# Designing a nanobody against a Vulcanisaeta SAM-dependent methyltransferase

Target methyltransferase: MIRVGKELSNEVPKLYVIGLGPGDPGLITVMGAEVLRKVKLVFIPYSTSSNRSLAYTIVSKYIGPDTQVVFLGFPMVKEPSKEVLMGGNARAICDGLRRYGSAAFVVLGDSSLYSTFYRIKPFIDCDYEP

Starting nanobody, numbered sequentially like the target: EVQLVESGGGVVQPGGSLRLSCAASGSVSDVIAMAWYRQAPGKQRELVALIIDEGNTYSADSVKGRFTISRVNAKDTVYLQMNSLRPEDTALYYCYMRIPRGPLYNGYWGQGTLVTVSS

Backbone model:
């Protein structure tokens, strides 16, 4: 489970990393739910159509109908040829943060040897607060 | 561009049934979610039911067991079967679909179809 970052000044964009729990919508934290209700942009990483749909199902309970959603392809197997996608994903995150000021990055599940956000963090080269 | 066209609204007695339908104009791909919202006079628009591209559904507690949402992906069409209607179900019902526009999945709204439940 990834905790929500602290809010700082209005001049620095915020990227909230929110865990969705193991797939039960009732297991999201109160703080995560509050963030989802207030942000105007949500990034949803996925590796299959099934986990994309599951993540969206959970997120949809908390976001409004006008909240923007961006799905980011994250291959399940870490291969050099597929790491190119992280550059594009990171650019989408930076563009979204620049446009909306804050966004949520949601992660399905709370146990992994490698966190989903950790895989893309090295490619994010814009200023933001977690 | 994409237009959502609703139909099936009308006047019905308490205990009656209605079936709402909504179709997207043209052929759209990758509609991840389809939903019905409603807005009663003086109230905020509220989610009634939602269906995801893999068939998972959600319904508001106030309509659970009475309303059933379904979709036909080949026609980009969503339905709401409304049974055991009550006066408090009176509202303008809006179709909603989340459809890709570039990297964003934007929400699109229909114009609304009026459902009136009265004796």
């Amino acid at each position: 489970m990834i905790r929500v970052g602290k809010e700082l000044s209005n001049e620095v964009p915020k990227l909230y990393v929110i865990g969705l729990g193991p797939g039960d919508p009732g297991l999201i934290t109160v703080m995560g739910a509050e963030v989802l209700r207030k942000v105007k942009l949500v990034f949803i990483p996925y590796s299959t159509s099934s986990n994309r749909s599951l993540a969206y199902t959970i997120v949809s309970k908390y976001i409004g109908p006008d909240t923007q959603v961006v799905f980011l392809g994250f291959p399940m197997v870490k291969e050099p040829s597929k790491e190119v996608l992280m550059g594009g994903n990171a650019r989408a995150i930076c563009d979204g943060l620049r446009r909306y000021g804050s966004a949520a990055f949601v992660v399905l599940g709370d146990s992994s040897l490698y966190s989903t956000f950790y895989r893309i963090k090295p490619f994010i080269d814009c200023d933001y607060e977690p | 561009e994409v237009q959502l066209v609703e139909s099936g609204g009308g006047v019905v007695q308490p205990g009656g049934s209605l079936r709402l339908s909504c179709a997207a104009s043209g052929s759209v791909s990758d509609v991840i979610a389809m939903a019905w919202y409603r807005q009663a006079p003086g109230k905020q628009r509220e989610l009634v039911a939602l269906i995801i591209d893999e068939g998972n559904t959600y319904s508001a507690d106030s309509v659970k067991g009475r309303f059933t949402i379904s979709r036909v992906n080949a026609k980009d069409t969503v339905y709401l079967q409304m049974n055991s209607l009550r006066p408090e179900d009176t509202a303008l019902y809006y179709c909603y679909m989340r459809i890709p526009r570039g990297p964003l999945y934007n929400g699109y709204w229909g114009q609304g179809t009026l459902v009136t439940v009265s004796s």

All structures and effects on binding here are computed predictions, not measurements.

## The aromatic patch and the helix face

Problem: Can you tell whether I32F/L104I improves the nanobody's predicted affinity for the target?

Solution: Yes, it improves, and this mutant becomes the working design. In CDR1, F32 inherits isoleucine's contacts with target R52, Y56 and F71, a patch that plausibly suits a broad ring. In CDR3, I104 rests on target Q68 and V70 as leucine did. Binder L50 and Y58 gain contact with target T57, while binder Y37 and Y96 leave target P65. Neither mutation can claim the gain alone.

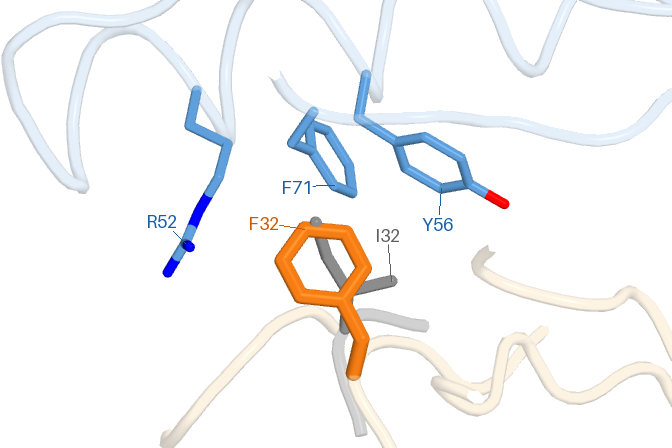
I32F beside target R52, Y56 and F71, with the old side chain gray, the new one orange and target residues blue. Throughout, dashed lines are the polar contacts of just the one model drawn; a bond that most other predictions lack is treated as absent in the text.

Problem: In which direction does I52W/E54D/I104L shift predicted affinity?

Solution: Sharply downward, with no reliable binding arrangement to inspect. In CDR2, I52 lies against target S53 and Y56, where tryptophan may be too bulky, though the other mutations could contribute. Binder E54 has no stable contact to lose, and position 104 merely returns to leucine.

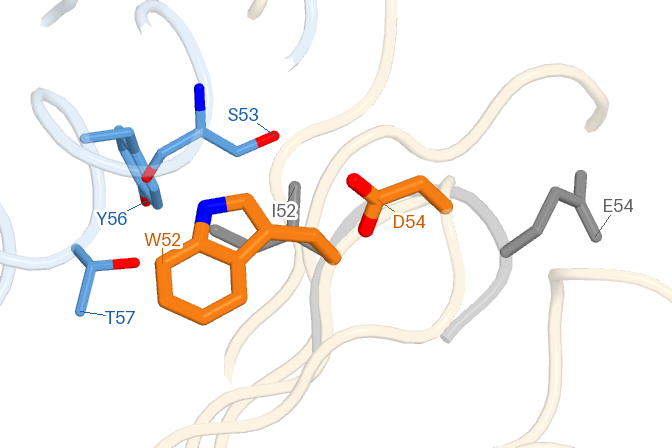
I52W/E54D overlaid on the earlier pose, near target S53, Y56 and T57.

Problem: Where does I52S/R98S stand relative to the working design?

Solution: Far behind in predicted binding, and its placement is uncertain. In the working design, CDR3's R98 hydrogen-bonds to target Y56 and the T67 backbone while leaning on Y56 and V69. Serine probably cannot span that distance, and it also offers less packing surface at binder position 52.

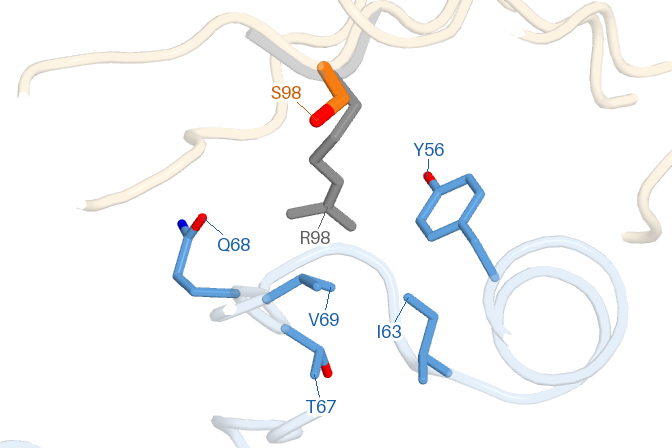
R98S overlaid on the earlier pose, near target Y56, T67 and V69.

Problem: Up, down or flat: how does I52H affect predicted binding?

Solution: Up, and H52 is carried forward. Histidine preserves the packing against target S53 and Y56 and adds hydrogen bonds to the S53 backbone and T57. A compact polar ring seems well matched to this hydroxyl-rich helix face.

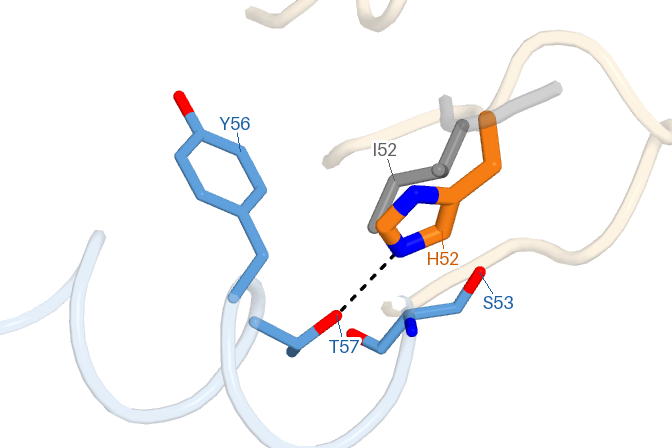
I52H with target S53, Y56 and T57.

Problem: If Y58L were built, would it be expected to outbind the working design?

Solution: Probably not; it falls far short, without a dependable pose. CDR2's Y58 rests against target T57, and leucine may lack the reach or flat surface to replace it.

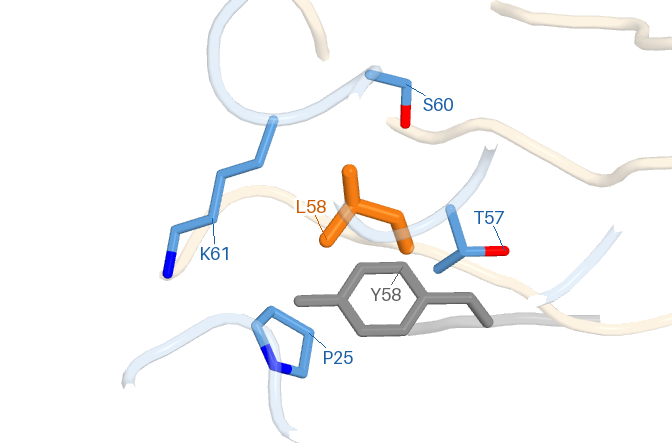
Y58L near target T57, S60 and K61.

## Between the helix and the strand

Problem: Is R98L/I104L/Y105T predicted to help or harm the complex?

Solution: It is very harmful. Binder L98 touches target Y56 and F71 but cannot make arginine's hydrogen bonds. Binder T105 still bonds to the target V69 backbone and touches F71, yet loses tyrosine's packing on V69. Binder L104 trades target Q68 for V70, and binder F32 leaves Y56. The lost polar links are a plausible cause, though not an isolated one.

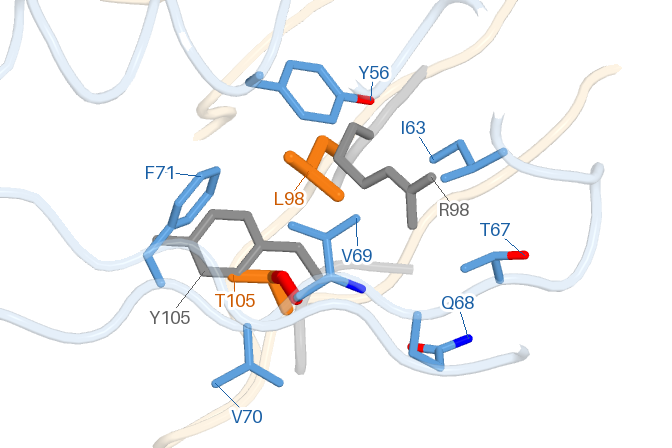
R98L/Y105T with target Y56, T67, V69 and F71.

Problem: Does F32I improve predicted affinity?

Solution: No, it drops steeply, and the binder has no convincing placement. This lone reversal shows that the working design depends on F32 in the predictions, presumably because the ring covers target R52, Y56 and F71 better than a branched chain.

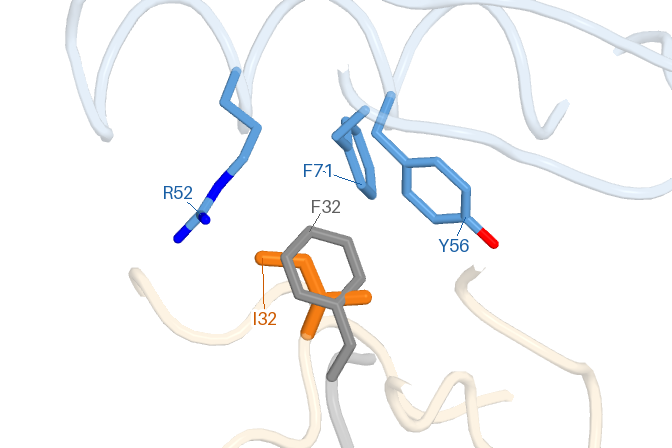
F32I beside target R52, Y56 and F71.

Problem: Which way is R98L/I104H expected to move affinity?

Solution: Far downward, again without a trustworthy pose. Leucine removes the groups that bond to target Y56 and T67, while histidine replaces the isoleucine lying on target Q68. Suspicion of position 98 grows, but either mutation could be responsible.

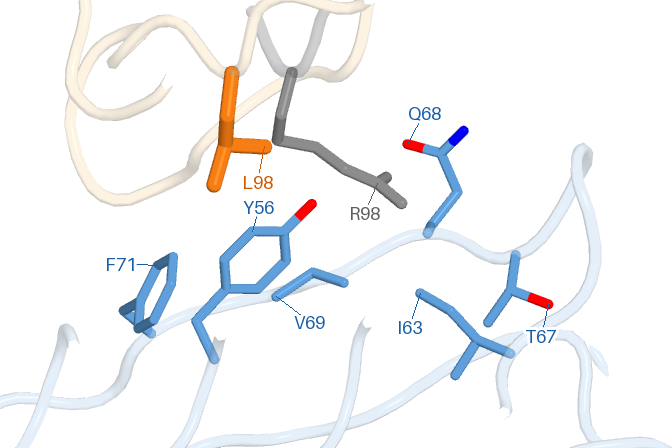
R98L near target Y56, T67 and V69.

## The rim and the framework face

Problem: How does E54N/N106S compare with the working design in predicted binding?

Solution: It comes out ahead and takes over. Binder E54 by now hydrogen-bonds to target S53; N54 keeps that link and adds S49. In CDR3, N106 only grazes target Q68, whereas S106 hydrogen-bonds to it. Short, neutral polar side chains appear to suit these edges, though their separate contributions are unknown.

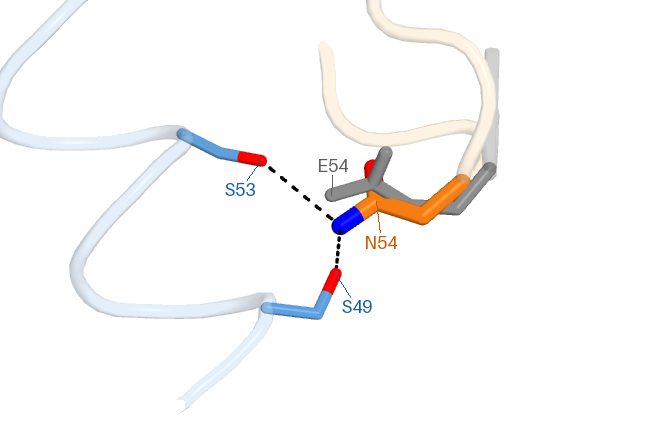
E54N with target S49 and S53.

Problem: Is predicted binding up, down or flat with the binder mutation T57I?

Solution: Flat, so threonine stays. Neither side chain at this CDR2 position holds a lasting contact with the target, which probably explains the indifference.

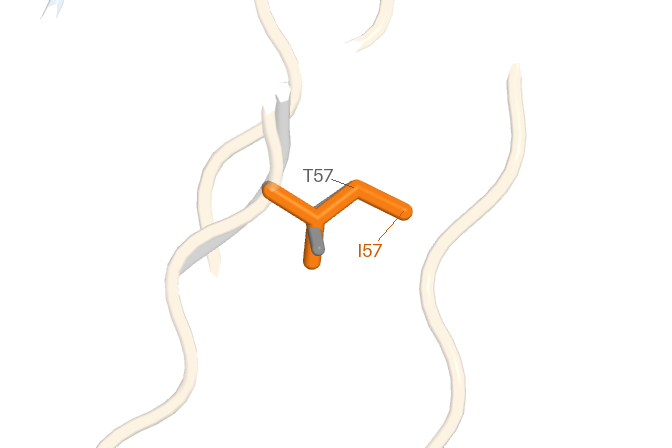
Binder T57I, with no target residue near enough to draw.

Problem: Would L50Q/Y96M/P103I be expected to beat the working design?

Solution: Most likely, yes, and all three mutations are kept. CDR2's Q50 exchanges leucine's packing on target Y56 for a hydrogen bond to S60. In CDR3, M96 gives up tyrosine's hydrogen bond to Y56, and I103 brushes target F71 and A92 besides V69 and V70.

Nearby bonds rearrange: binder H52 swaps those to the target S53 backbone and T57 for one to the S53 side chain, binder N56 also engages S53, and binder N54 gains the S49 backbone. A better polar fit along the helix may outweigh the losses.

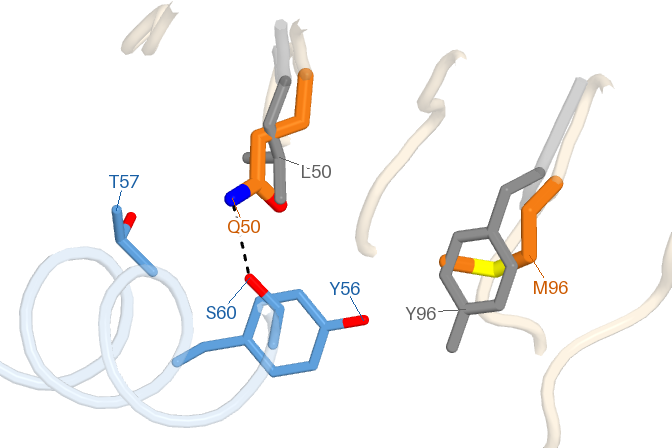
L50Q/Y96M near target Y56, T57 and S60.

## Across the three binding loops

Problem: Is F32L/N54E/I104R helpful or harmful to the modelled complex?

Solution: Harmful. Binder L32 loses target R52, and binder E54 forfeits asparagine's hydrogen bonds to target S49. Binder R104 extends beyond target Q68 to V70, R99 and Y100, but brings its positive charge close to R99. Repulsion and the lost contacts could each contribute.

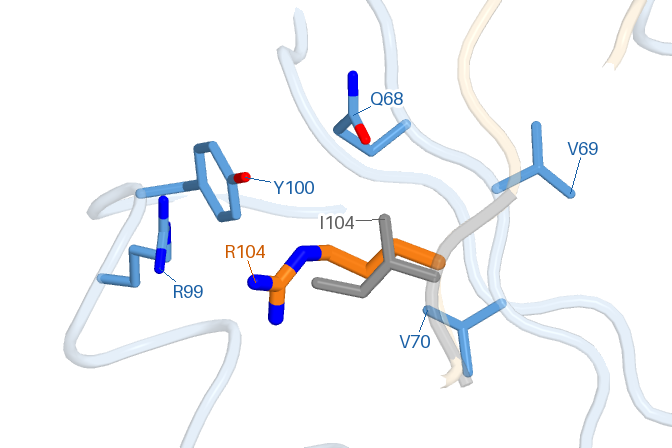
I104R with target Q68, V70, R99 and Y100.

Problem: Does F32L/R98S raise predicted affinity?

Solution: No, it falls heavily, and the binder shifts position. Binder L32 retains only target F71, while S98 makes no consistent contact. Binder Y105 also loses its packing on target V69, and binder S106 its bond to Q68. Shrinking both side chains around target Y56 seems to unseat the interface.

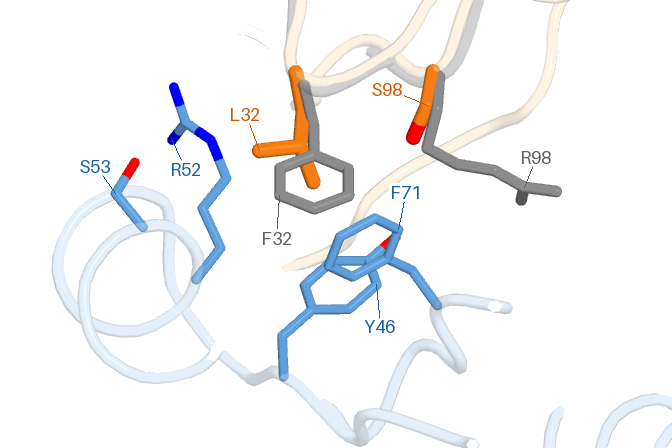
F32L/R98S near target R52, S53 and F71, with the old binder overlaid on the new pose.

Problem: In which direction does F32R/Q50R push predicted affinity?

Solution: Strongly downward. Binder R32 loses target Y56 and sits beside the like-charged R52, a likely penalty. Binder R50 still bonds to target S60, but framework Y37 loses its bond to that residue's backbone and binder H52 leaves target S53.

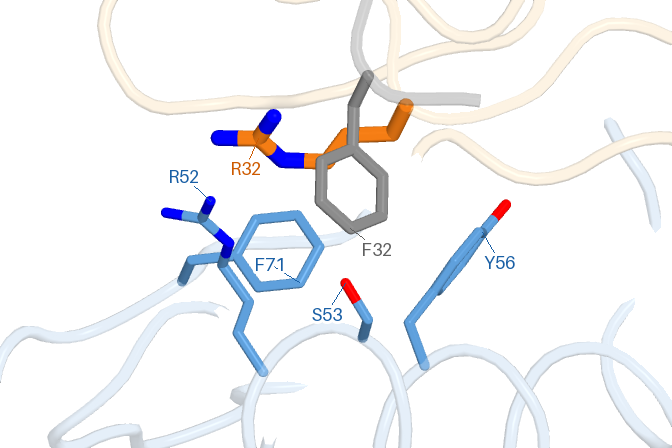
F32R beside target R52, Y56 and F71.

Problem: Where does Y58L stand against the present working design?

Solution: Far behind in predicted binding, as before. This time the model shows L58 touching target K61 instead of T57, while binder N54 and N56 lose their hydrogen bonds to target S49 and S53. Tyrosine may therefore brace CDR2 against the helix.

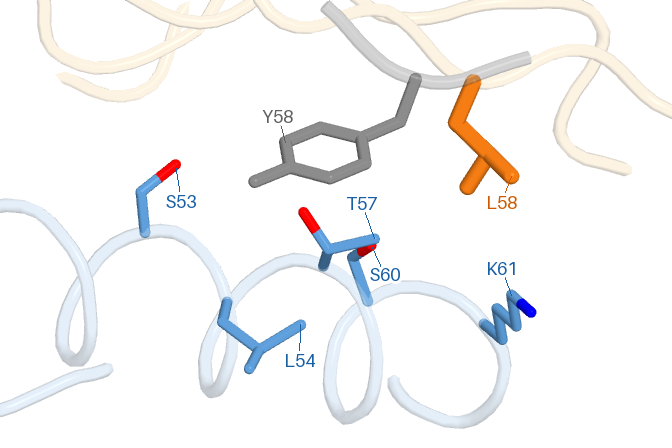
Y58L near target S53, T57 and K61.

Problem: Does F32W/I104K send predicted binding up, down or nowhere?

Solution: Down. Binder W32 touches the same target residues as phenylalanine, but binder A33 loses target Y56, perhaps crowded by the larger ring. Binder K104 adds target V70 yet approaches R99, repeating the charge conflict seen with arginine.

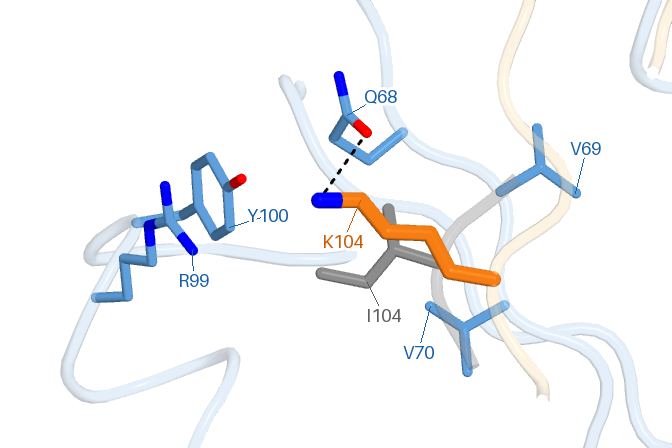
I104K with target Q68, V70 and R99.

Problem: If made, would D53N/I103V be expected to outperform the working design?

Solution: Probably not; they are about even, and neither mutation is kept. CDR2's N53 loses aspartate's salt bridge to target R52, and binder V103 no longer skims target F71 and A92. Those contacts appear dispensable, unless the mutations offset each other.

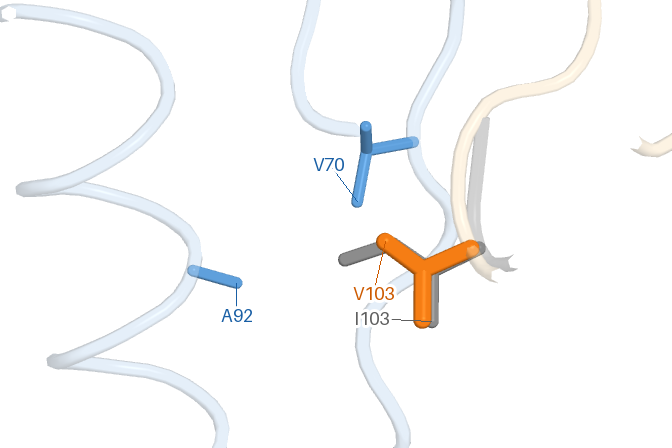
I103V near target V70 and A92.

## The whole interface

The best design overall carries I32F/L50Q/I52H/E54N/Y96M/P103I/L104I/N106S. Its predicted binding is far better than the starting nanobody's, and its interface is confidently modelled.

Final sequence: EVQLVESGGGVVQPGGSLRLSCAASGSVSDVFAMAWYRQAPGKQRELVAQIHDNGNTYSADSVKGRFTISRVNAKDTVYLQMNSLRPEDTALYYCMMRIPRGIIYSGYWGQGTLVTVSS

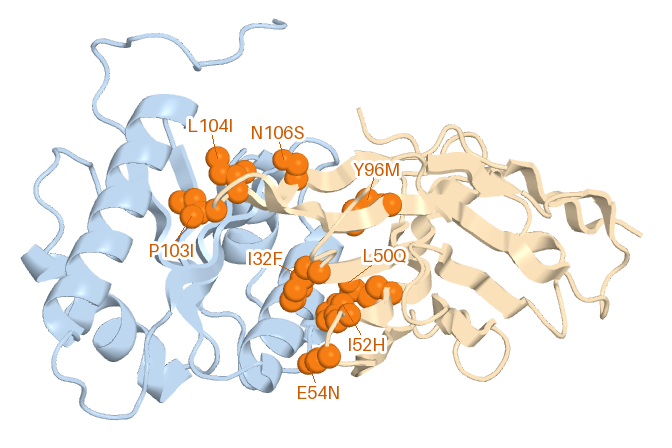
The final complex, with the target pale blue, the binder pale orange and side chains that differ from the start as orange spheres.

The predictions favor aromatic side chains at three binder positions: phenylalanine at 32 over target R52, Y56 and F71, histidine at 52 against S53, Y56 and T57, and tyrosine at 58 on T57. Single mutations support each choice. They also favor a long hydrogen-bond donor, R98, linking target Y56 to the T67 backbone, although it is only ever replaced alongside other mutations. Binder Y105 pairs backbone to backbone with target V69 and covers F71.

Around this core, the favored designs use neutral polar groups: binder Q50 for target S60, N54 for S49, N56 for S53 and S106 for Q68. Binder position 57 appears tolerant, as do modest changes at 53 and 103.

The predictions argue against shrinking binder residues 32, 58 or 98. With less certainty, they also disfavor tryptophan at 32 or 52, and positive charge at 32 or 104, where it faces target R52 or R99.